Researcher: The binder covers a surface of strands and neighbouring loops on an L,D-TPase catalytic domain-containing protein from Chloroflexota.

The target sequence is: MLRVYENGVEIRALPASTGIPPLHTPAFLGHIGRYASTIYGYGELADNAWYVLTARGNIYIHGAPYTLSEGIKVYKEIESLGVRPSSHGCIRLHPADAEWLTAWDPQSAPILITPLDLSKEW

The starting minibinder, of 69 residues, is: MKKSKRILIFIDDGEFIDALQIAKRKKTKKAIQILRKYLEEIFKEIEKENKKPEFSVEEVLKALLYEKR

This is the structural model for those sequences.
């Protein structure tokens, strides 16, 4: 879950998925950086990307990845959101939740990523 | 909205969240200290990743608990 706090109130709890071991998203405390409306990686597109940190590569918060089929978005791995890690390190949200986050404007907001429990079977 | 104290937290389990909810409800020094200890362990894990936390434990607590002065 990606939880959003404003003045000590949890205003959102967004189902999210992070990197799957051994590409797990590292523990981190920093701030949300630059915005990109769409990014490309691993043969897929993702919308509403917000930079968080660089580890093995750039790690963003973004909407669920998709491909285009005749101009229509075909989303992948929606079922992993809030359930299990599934990415190469990025933090994935439902497309609607990524739109909400972008409208809220998270730039410069502090973000805490807690360590993945590697003792579990992922 | 943008001038509010804000923080985002990604977390895999509920133990930290449970400690946070207890600290918010009870507001006792003991409940807050338990939450602080969870944060300190997370900070240790961040430092193991050769990263320096950008904010202090107290700054994170203030954002989560919204302590007025």
């Amino acid at each position: 879950m990606l939880r959003v706090y404003e003045n000590g109130v949890e205003i959102r709890a967004l189902p999210a998925s992070t990197g799957i071991p051994p590409l797990h998203t590292p523990a981190f405390l920093g701030h949300i950086g630059r915005y990109a409306s769409t990014i490309y990686g691993y043969g897929e597109l993702a919308d509403n990307a917000w930079y968080v940190l660089t580890a093995r590569g750039n790690i963003y918060i973004h909407g669920a990845p998709y491909t285009l089929s005749e101009g229509i978005k075909v989303y992948k791995e929606i079922e992993s959101l809030g359930v299990r890690p599934s990415s190469h390190g990025c933090i994935r949200l439902h497309p609607a939740d990524a739109e909400w986050l972008t409208a809220w404007d998270p730039q410069s907001a502090p973000i805490l990523i807690t360590p993945l429990d590697l003792s579990k079977e992922w | 909205m943008k001038k509010s104290k804000r923080i985002l937290i990604f977390i895999d389990d509920g133990e930290f969240i449970d400690a946070l909810q207890i600290a918010k409800r009870k507001k006792t020094k003991k409940a807050i200290q338990i939450l602080r200890k969870y944060l300190e362990e997370i900070f240790k894990e961040i430092e193991k990743e050769n990263k320096k936390p950008e904010f202090s434990v107290e700054e994170v607590l203030k954002a989560l608990l919204y302590e007025k002065r």

How do they fit together?

Modeller: The binder's strand pairs with two target strands, while its helices and loops cover the surface alongside. Every structure and effect here is computed by a model, with nothing measured. Each mutant is compared with the template, the best design so far.

Researcher: What about phenylalanine 10 to tyrosine, lysine 24 to asparagine and glutamate 45 to aspartate? Phe10 sits against the target's Leu2, Thr18 and Ile113, Lys24 hydrogen-bonds to its Gly8 backbone, and Glu45 touches its Pro115.

Modeller: The set is predicted to be harmless. Tyr10 and Asp45 keep the old contacts, while Asn24 only grazes the target's Gly8, so that hydrogen bond seems dispensable. The template stays.

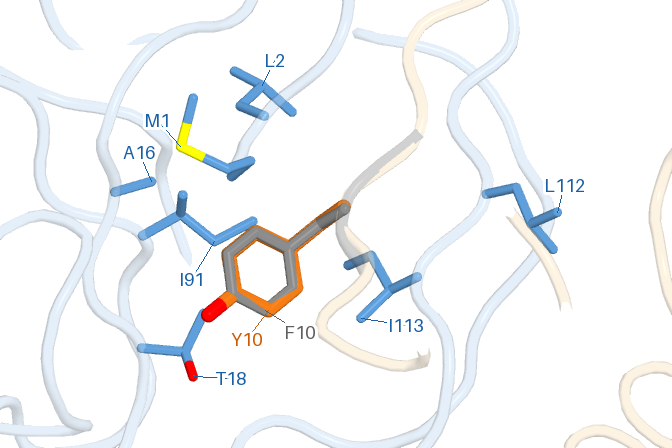
Phenylalanine 10 to tyrosine near the target's Leu2, Thr18 and Ile113, with the old side chain gray, the new one orange and target residues blue. Only one of the repeated predictions is pictured each time, with dashes for its possible hydrogen bonds; a bond that most other predictions lack is treated as absent in the text.

Researcher: And isoleucine 11 to lysine with proline 53 to tryptophan? Ile11, on the strand, pairs with the target's Met1 and touches its Thr114, and Pro53 rests on its Leu29.

Modeller: The modelled interface deteriorates sharply, and the binder cannot be placed reliably. A charge on the strand or a bulky ring in the loop could be responsible.

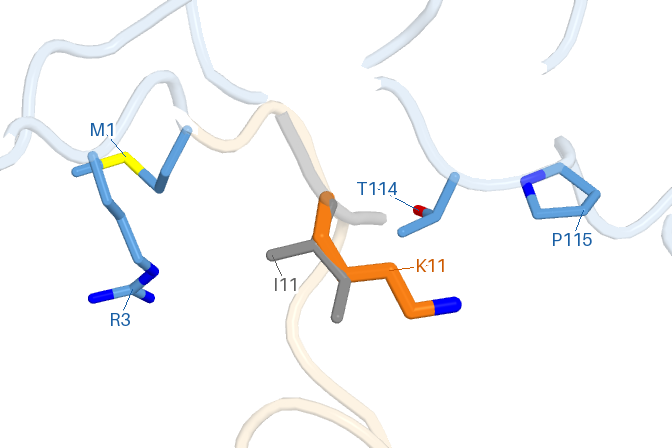
Isoleucine 11 to lysine near the target's Met1, Arg3 and Thr114.

Researcher: Take isoleucine 17 to tryptophan, leucine 20 to tryptophan and alanine 63 to phenylalanine. These helix residues meet the target's Arg3, Tyr5 and Gly8 backbone, respectively.

Modeller: The modelled interface is essentially unchanged. Both tryptophans keep the old partners, and Phe63 trades its backbone bond for contact with the target's Tyr5. There seems to be room for rings, without a net gain.

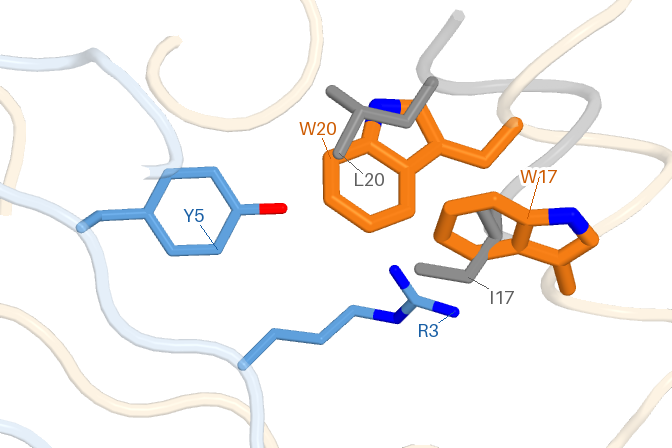
Isoleucine 17 to tryptophan and leucine 20 to tryptophan beside the target's Arg3 and Tyr5.

Researcher: How about serine 4 to alanine and isoleucine 9 to valine? Ser4 hydrogen-bonds to the target's Asn7, and Ile9 pairs with its Arg3 and touches its Tyr5 and Leu112.

Modeller: These are predicted to be harmless. Ala4 loses the hydrogen bond, but Val9 keeps the isoleucine's contacts, probably because both are branched, nonpolar residues suited to strands.

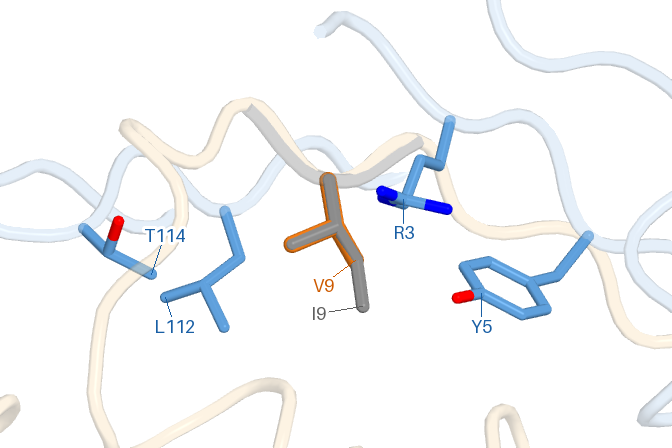
Isoleucine 9 to valine beside the target's Arg3, Tyr5 and Leu112.

Researcher: What of methionine 1 to glutamine and isoleucine 46 to tryptophan? The binder's Met1 has no lasting contact, while Ile46, in the second helix, lies on the target's Ala27, Phe28 and Leu29.

Modeller: This mutant is predicted to be harmful. Gln1 also stays clear, and Trp46 loses the target's Ala27. The large ring probably fits this loop less well, though the edits are not separated.

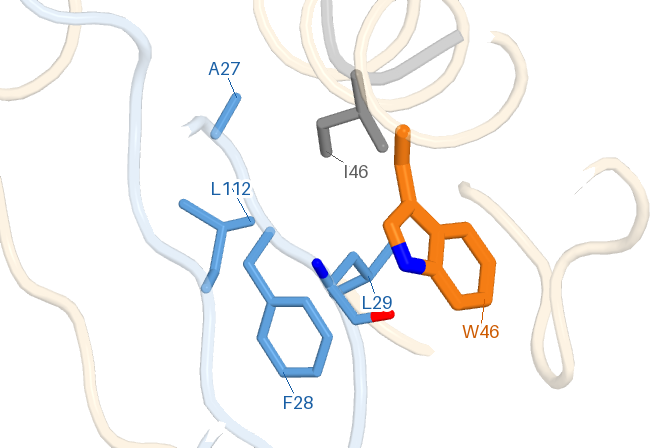
Isoleucine 46 to tryptophan against the target's Ala27, Phe28 and Leu29.

Researcher: Consider arginine 6 to phenylalanine with isoleucine 9 to leucine. Arg6 lies on the target's Trp104 and bonds to the nearby backbone, and Ile9 touches its Tyr5 and Leu112.

Modeller: The predicted effect is neutral, although the pose moves. Phe6 pairs with the target's Tyr5, and Leu9 takes over Phe10's site by its Leu2 and Ile113. The strand apparently can slide by one residue, since backbone pairing depends little on side-chain identity.

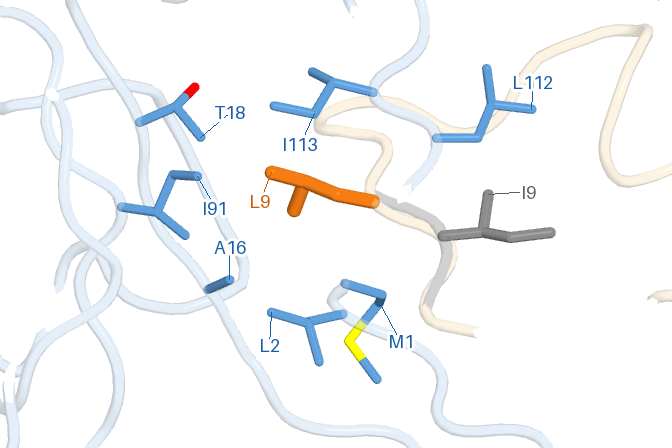
Isoleucine 9 to leucine near the target's Leu2, Thr18 and Ile113.

Researcher: And arginine 6 to histidine, isoleucine 11 to asparagine and glutamate 49 to lysine? Arg6 touches the target's Trp104, Ile11 its Met1 and Thr114, and Glu49 just brushes its Pro26 and Ala27.

Modeller: The modelled interface deteriorates. His6 pairs with the target's Tyr5, Asn11 hydrogen-bonds to its Thr18 and Thr114, and Lys49 has no stable partner. Both polar replacements at 11 accompany losses, hinting that it needs a nonpolar residue.

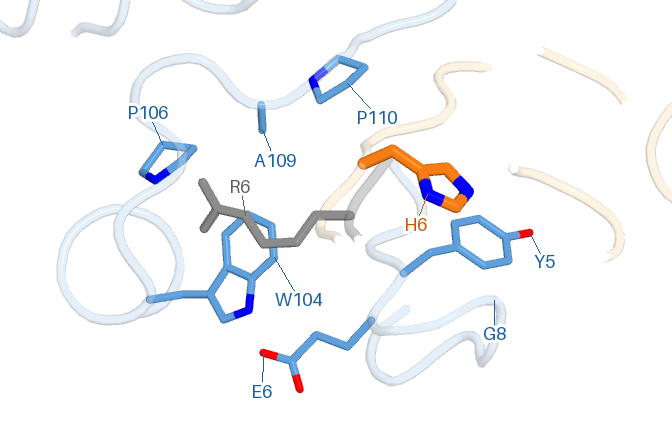
Arginine 6 to histidine near the target's Tyr5, Trp104 and Pro110.

Researcher: What happens with serine 4 to aspartate and isoleucine 17 to phenylalanine? Ser4 bonds to the target's Asn7, and Ile17 leans on its Arg3.

Modeller: The pair is predicted to be helpful and enters the template. Asp4 makes no regular contact, Phe17 stays on the target's Arg3, and the binder's Phe16 now reaches its Thr114. A ring can stack favorably on arginine, but the tryptophan mutant showed no gain, so the cause is uncertain.

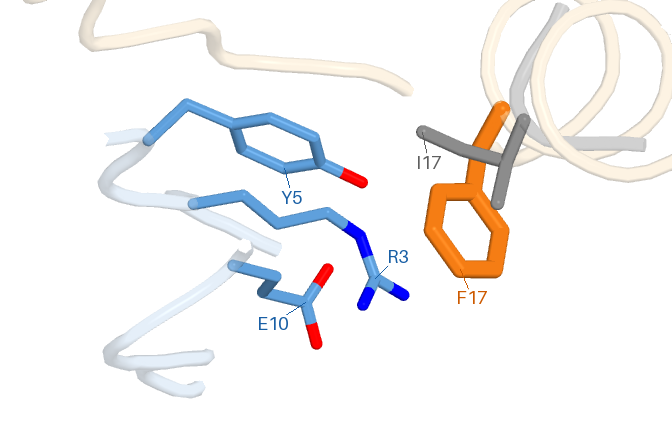
Isoleucine 17 to phenylalanine near the target's Arg3, Tyr5 and Glu10.

Researcher: Then phenylalanine 10 to leucine, isoleucine 46 to tyrosine and proline 53 to arginine? In this template Phe10 only skims the target's Met1, Leu2 and Leu112, Ile46 covers its Ala27 to Leu29, and Pro53 touches its Leu29.

Modeller: They are predicted to be very harmful. Leu10 settles by the target's Leu2 and Ile113. Tyr46 bonds to the target's Leu29 backbone but loses its Ala27, Arg53 loses contact, and the binder's Glu54 and Val60 both let go of that leucine. Disruption there is the likeliest cause.

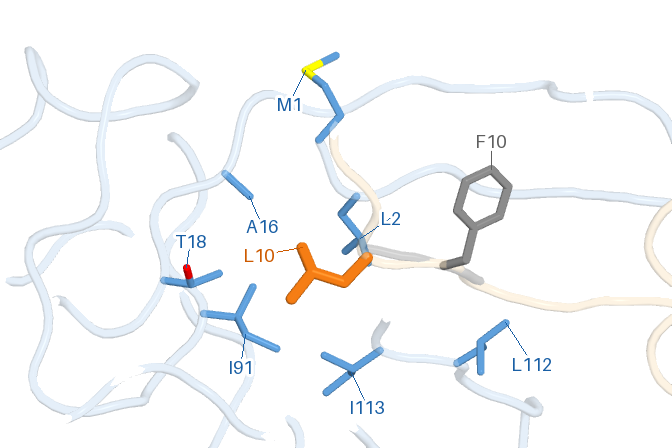
Phenylalanine 10 to leucine near the target's Leu2, Ile91 and Ile113.

Researcher: What about isoleucine 46 to leucine and tyrosine 66 to asparagine? Ile46 spans the target's Ala27 to Leu29, and Tyr66 rests on its Asn7.

Modeller: The modelled interface deteriorates greatly. Leu46 no longer reaches the target's Leu29, Glu54 loses its backbone bond there, and Asn66 hardly meets the target. Isoleucine's exact shape may matter, though the lost tyrosine could contribute.

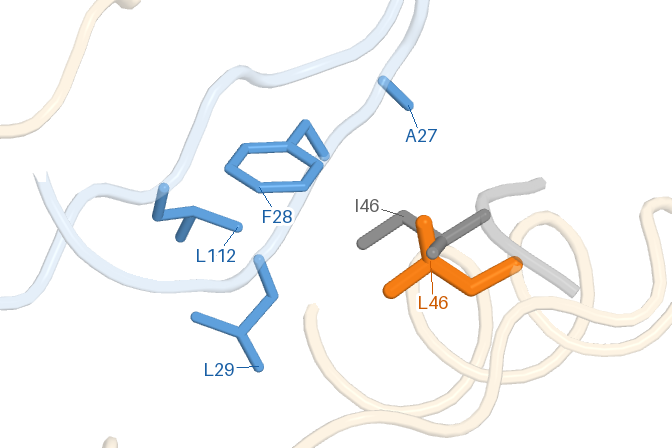
Isoleucine 46 to leucine beside the target's Ala27, Phe28 and Leu29.

Researcher: Suppose phenylalanine 17 to glutamine joins glutamate 54 to tryptophan. Phe17 lies on the target's Arg3, while Glu54, in a loop, pairs with its Leu29 and hydrogen-bonds to its His31.

Modeller: That is predicted to be strongly harmful. Gln17 hydrogen-bonds to the target's Arg3, and Trp54 keeps the backbone pairing but only lies against its His31. Losing the ring at 17 or the carboxylate at 54 may explain it.

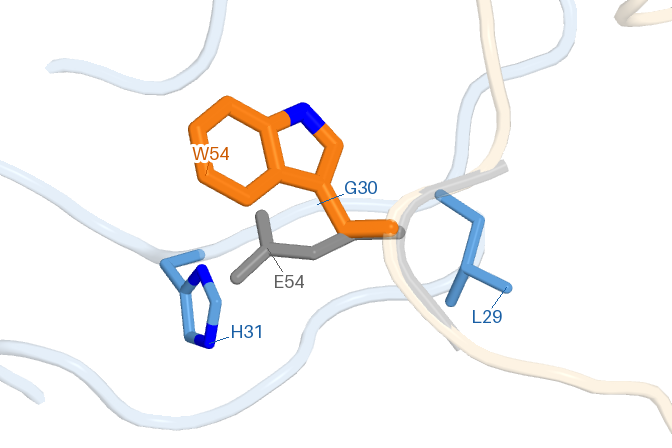
Glutamate 54 to tryptophan beside the target's Leu29, Gly30 and His31.

Researcher: How do isoleucine 7 to lysine, leucine 64 to tyrosine and tyrosine 66 to tryptophan fare? The old residues touch the target's Pro110, Tyr5 and Asn7, respectively.

Modeller: The modelled interface deteriorates severely. Lys7 turns to the target's Trp104 and Asp105, both new rings make only marginal contact, and Ala63 loses its bond to the target's Gly8. The lysine's new hydrogen bonds apparently cannot offset the lost packing.

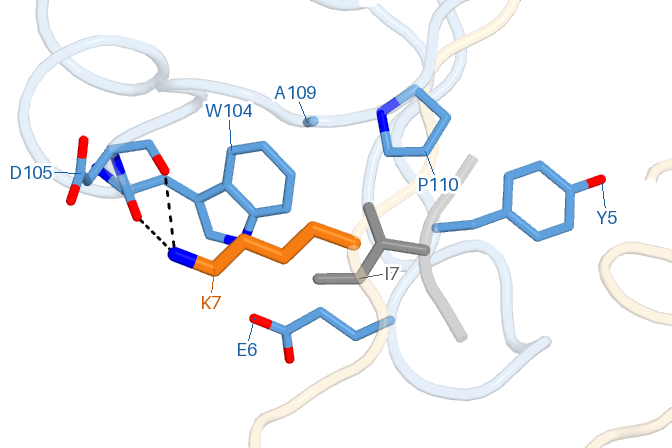
Isoleucine 7 to lysine near the target's Trp104, Asp105 and Pro110.

Researcher: And phenylalanine 10 to methionine with glutamate 54 to tyrosine? Phe10 has only light contact, while Glu54 bonds to the target's Leu29 and His31.

Modeller: The prediction is that they are harmful. Met10 nestles among the target's Leu2, Ile91 and Ile113, but Tyr54 loses both bonds. That again suggests an aromatic ring is a poor substitute for this glutamate.

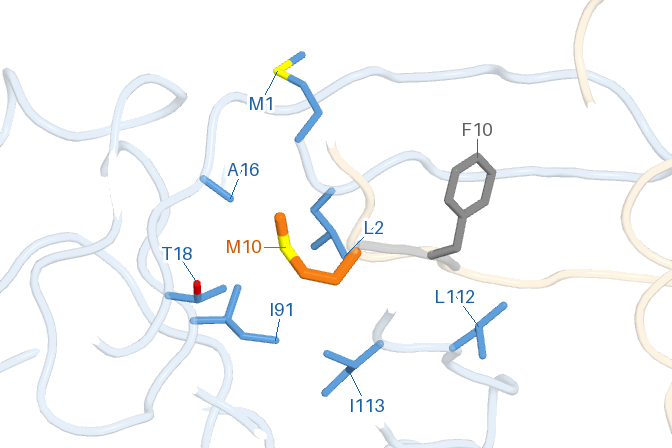
Phenylalanine 10 to methionine near the target's Leu2, Ile91 and Ile113.

Researcher: What of phenylalanine 10 to leucine, aspartate 13 to glutamine and lysine 51 to phenylalanine? Phe10 brushes the target, Asp13 has no settled contact, and Lys51 bonds to the target's Thr54 backbone.

Modeller: The modelled interface improves, and all three join the template. Leu10 pairs with the target's Arg3 and touches its Tyr5 and Leu112, as Ile9 originally did, so the strand sits one residue along. Gln13 hydrogen-bonds to the target's Thr18, Thr25 and Thr114, and Phe51 covers its Pro26, Phe28 and Leu53. An amide among threonines and a ring on a nonpolar patch both plausibly help. Leu10 also appeared in a harmful mutant, so context matters.

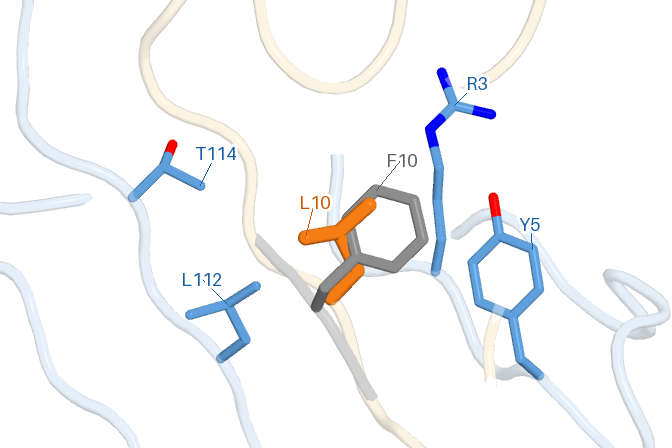
Phenylalanine 10 to leucine beside the target's Arg3, Tyr5 and Leu112.

Researcher: Take isoleucine 46 to asparagine, glutamate 49 to lysine and glutamate 54 to glutamine. Ile46 covers the target's Ala27 to Leu29, Glu49 now touches its Pro26, and Glu54 bonds to its Leu29 and His31.

Modeller: These are predicted to be very harmful. Asn46 swaps much of its packing for bonds to the target's backbone, and Lys49 makes only faint contact. Gln54 keeps the target's His31, but both it and Pro53 lose its Leu29. Polar bonds seem unable to replace nonpolar cover here.

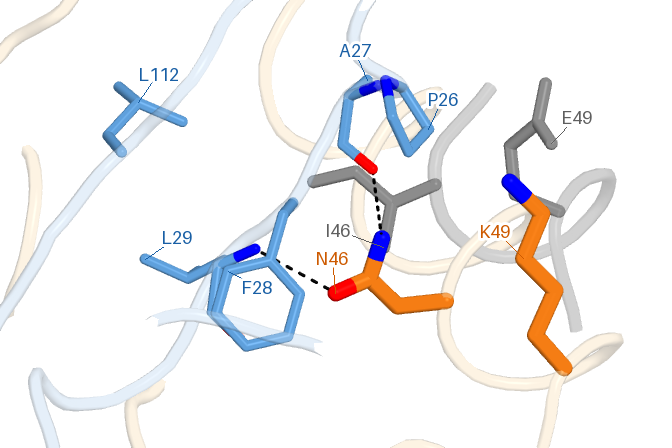
Isoleucine 46 to asparagine and glutamate 49 to lysine along the target's Pro26 to Leu29.

Researcher: And lysine 5 to glutamine, arginine 6 to histidine and isoleucine 11 to valine? Lys5 forms a salt bridge with the target's Glu6, Arg6 pairs with its Asn7, and Ile11 now sits among its Leu2, Ile91, Ile111 and Ile113.

Modeller: The mutant is predicted to be harmless, leaving the template as it is. Gln5 loses the salt bridge, but His6 and Val11 keep their contacts, probably because one bonds through its backbone and the other remains branched and nonpolar.

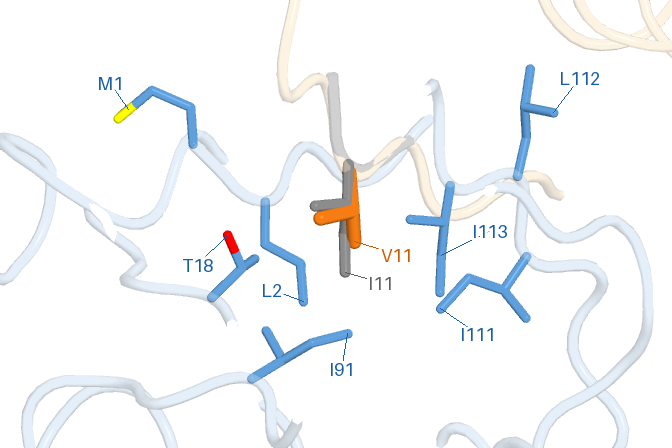
Isoleucine 11 to valine among the target's Leu2, Ile91, Ile111 and Ile113.

Researcher: What about arginine 6 to tyrosine, phenylalanine 16 to histidine and glutamate 67 to leucine? The old residues contact the target's Asn7, Thr114 and Val9, respectively.

Modeller: The modelled interface deteriorates markedly. Tyr6 and His16 retain their partners, while Leu67 loses contact. So small a change in contacts does not explain so large a drop.

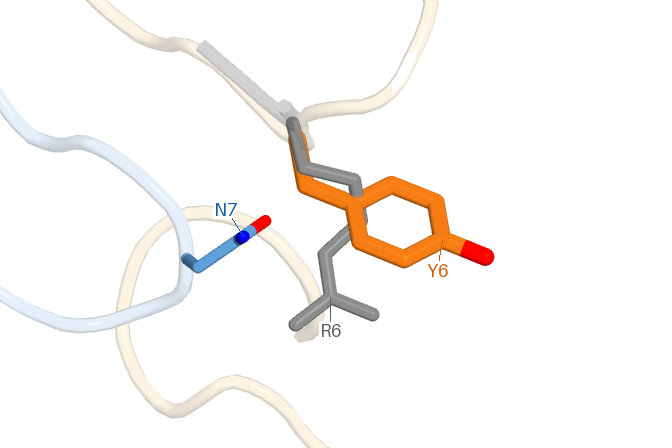
Arginine 6 to tyrosine beside the target's Asn7.

Researcher: And arginine 6 to proline, leucine 8 to phenylalanine and glutamine 13 to lysine? Arg6 and Leu8 pair with the target's Asn7 and Tyr5, and Gln13 bonds to its three threonines.

Modeller: This is predicted to be harmful. Pro6 keeps only part of the bonding, Phe8 adds packing on the target's Pro110 to Leu112, and Lys13 retains only its Leu116. Losing the glutamine's hydrogen bonds is a likely cause.

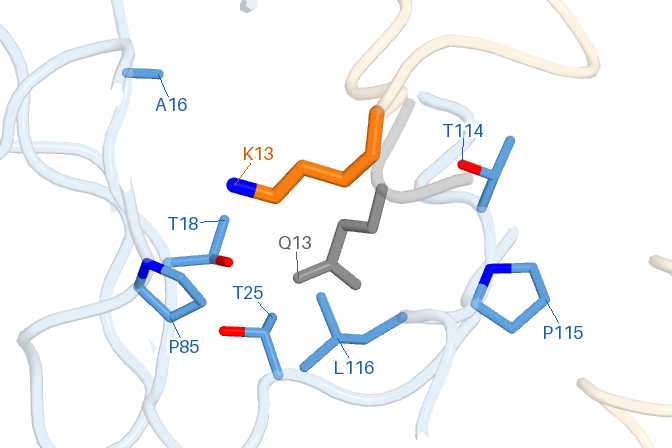
Glutamine 13 to lysine near the target's Thr18, Thr25, Thr114 and Leu116.

Researcher: Which design comes out best?

Modeller: The one carrying Asp4, Leu10, Gln13, Phe17 and Phe51. Its interface is confidently modelled and predicted to be far better than the start.

Its sequence is: MKKDKRILILIDQGEFFDALQIAKRKKTKKAIQILRKYLEEIFKEIEKENFKPEFSVEEVLKALLYEKR

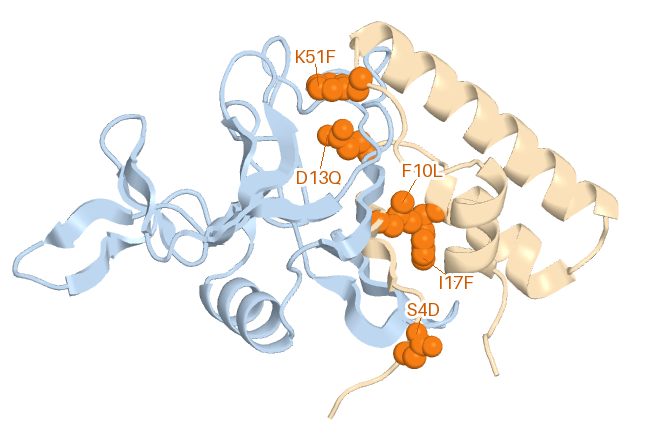
The whole final complex, with the target pale blue, the binder pale orange and side chains that differ from the start as orange spheres.

Researcher: So what does this target want from a binder?

Modeller: The predictions favor a strand whose backbone pairs with the target's Arg3 and Tyr5 on one side and its Pro110, Leu112 and Thr114 on the other. Binder positions 7 and 9 to 11 supply nonpolar side chains, with isoleucine or valine at 11, followed by glutamine at 13 among the target's threonines. They also favor covering the target's Pro26 to His31 loop with Ile46, Phe51, Pro53 and Glu54, and keeping Phe17 on its Arg3.

They disfavor polar residues at 7 and 11, lysine at 13, and every replacement tried at 46, 53, 54 and 66. Because the edits come in groups, each preference at a single position remains an inference.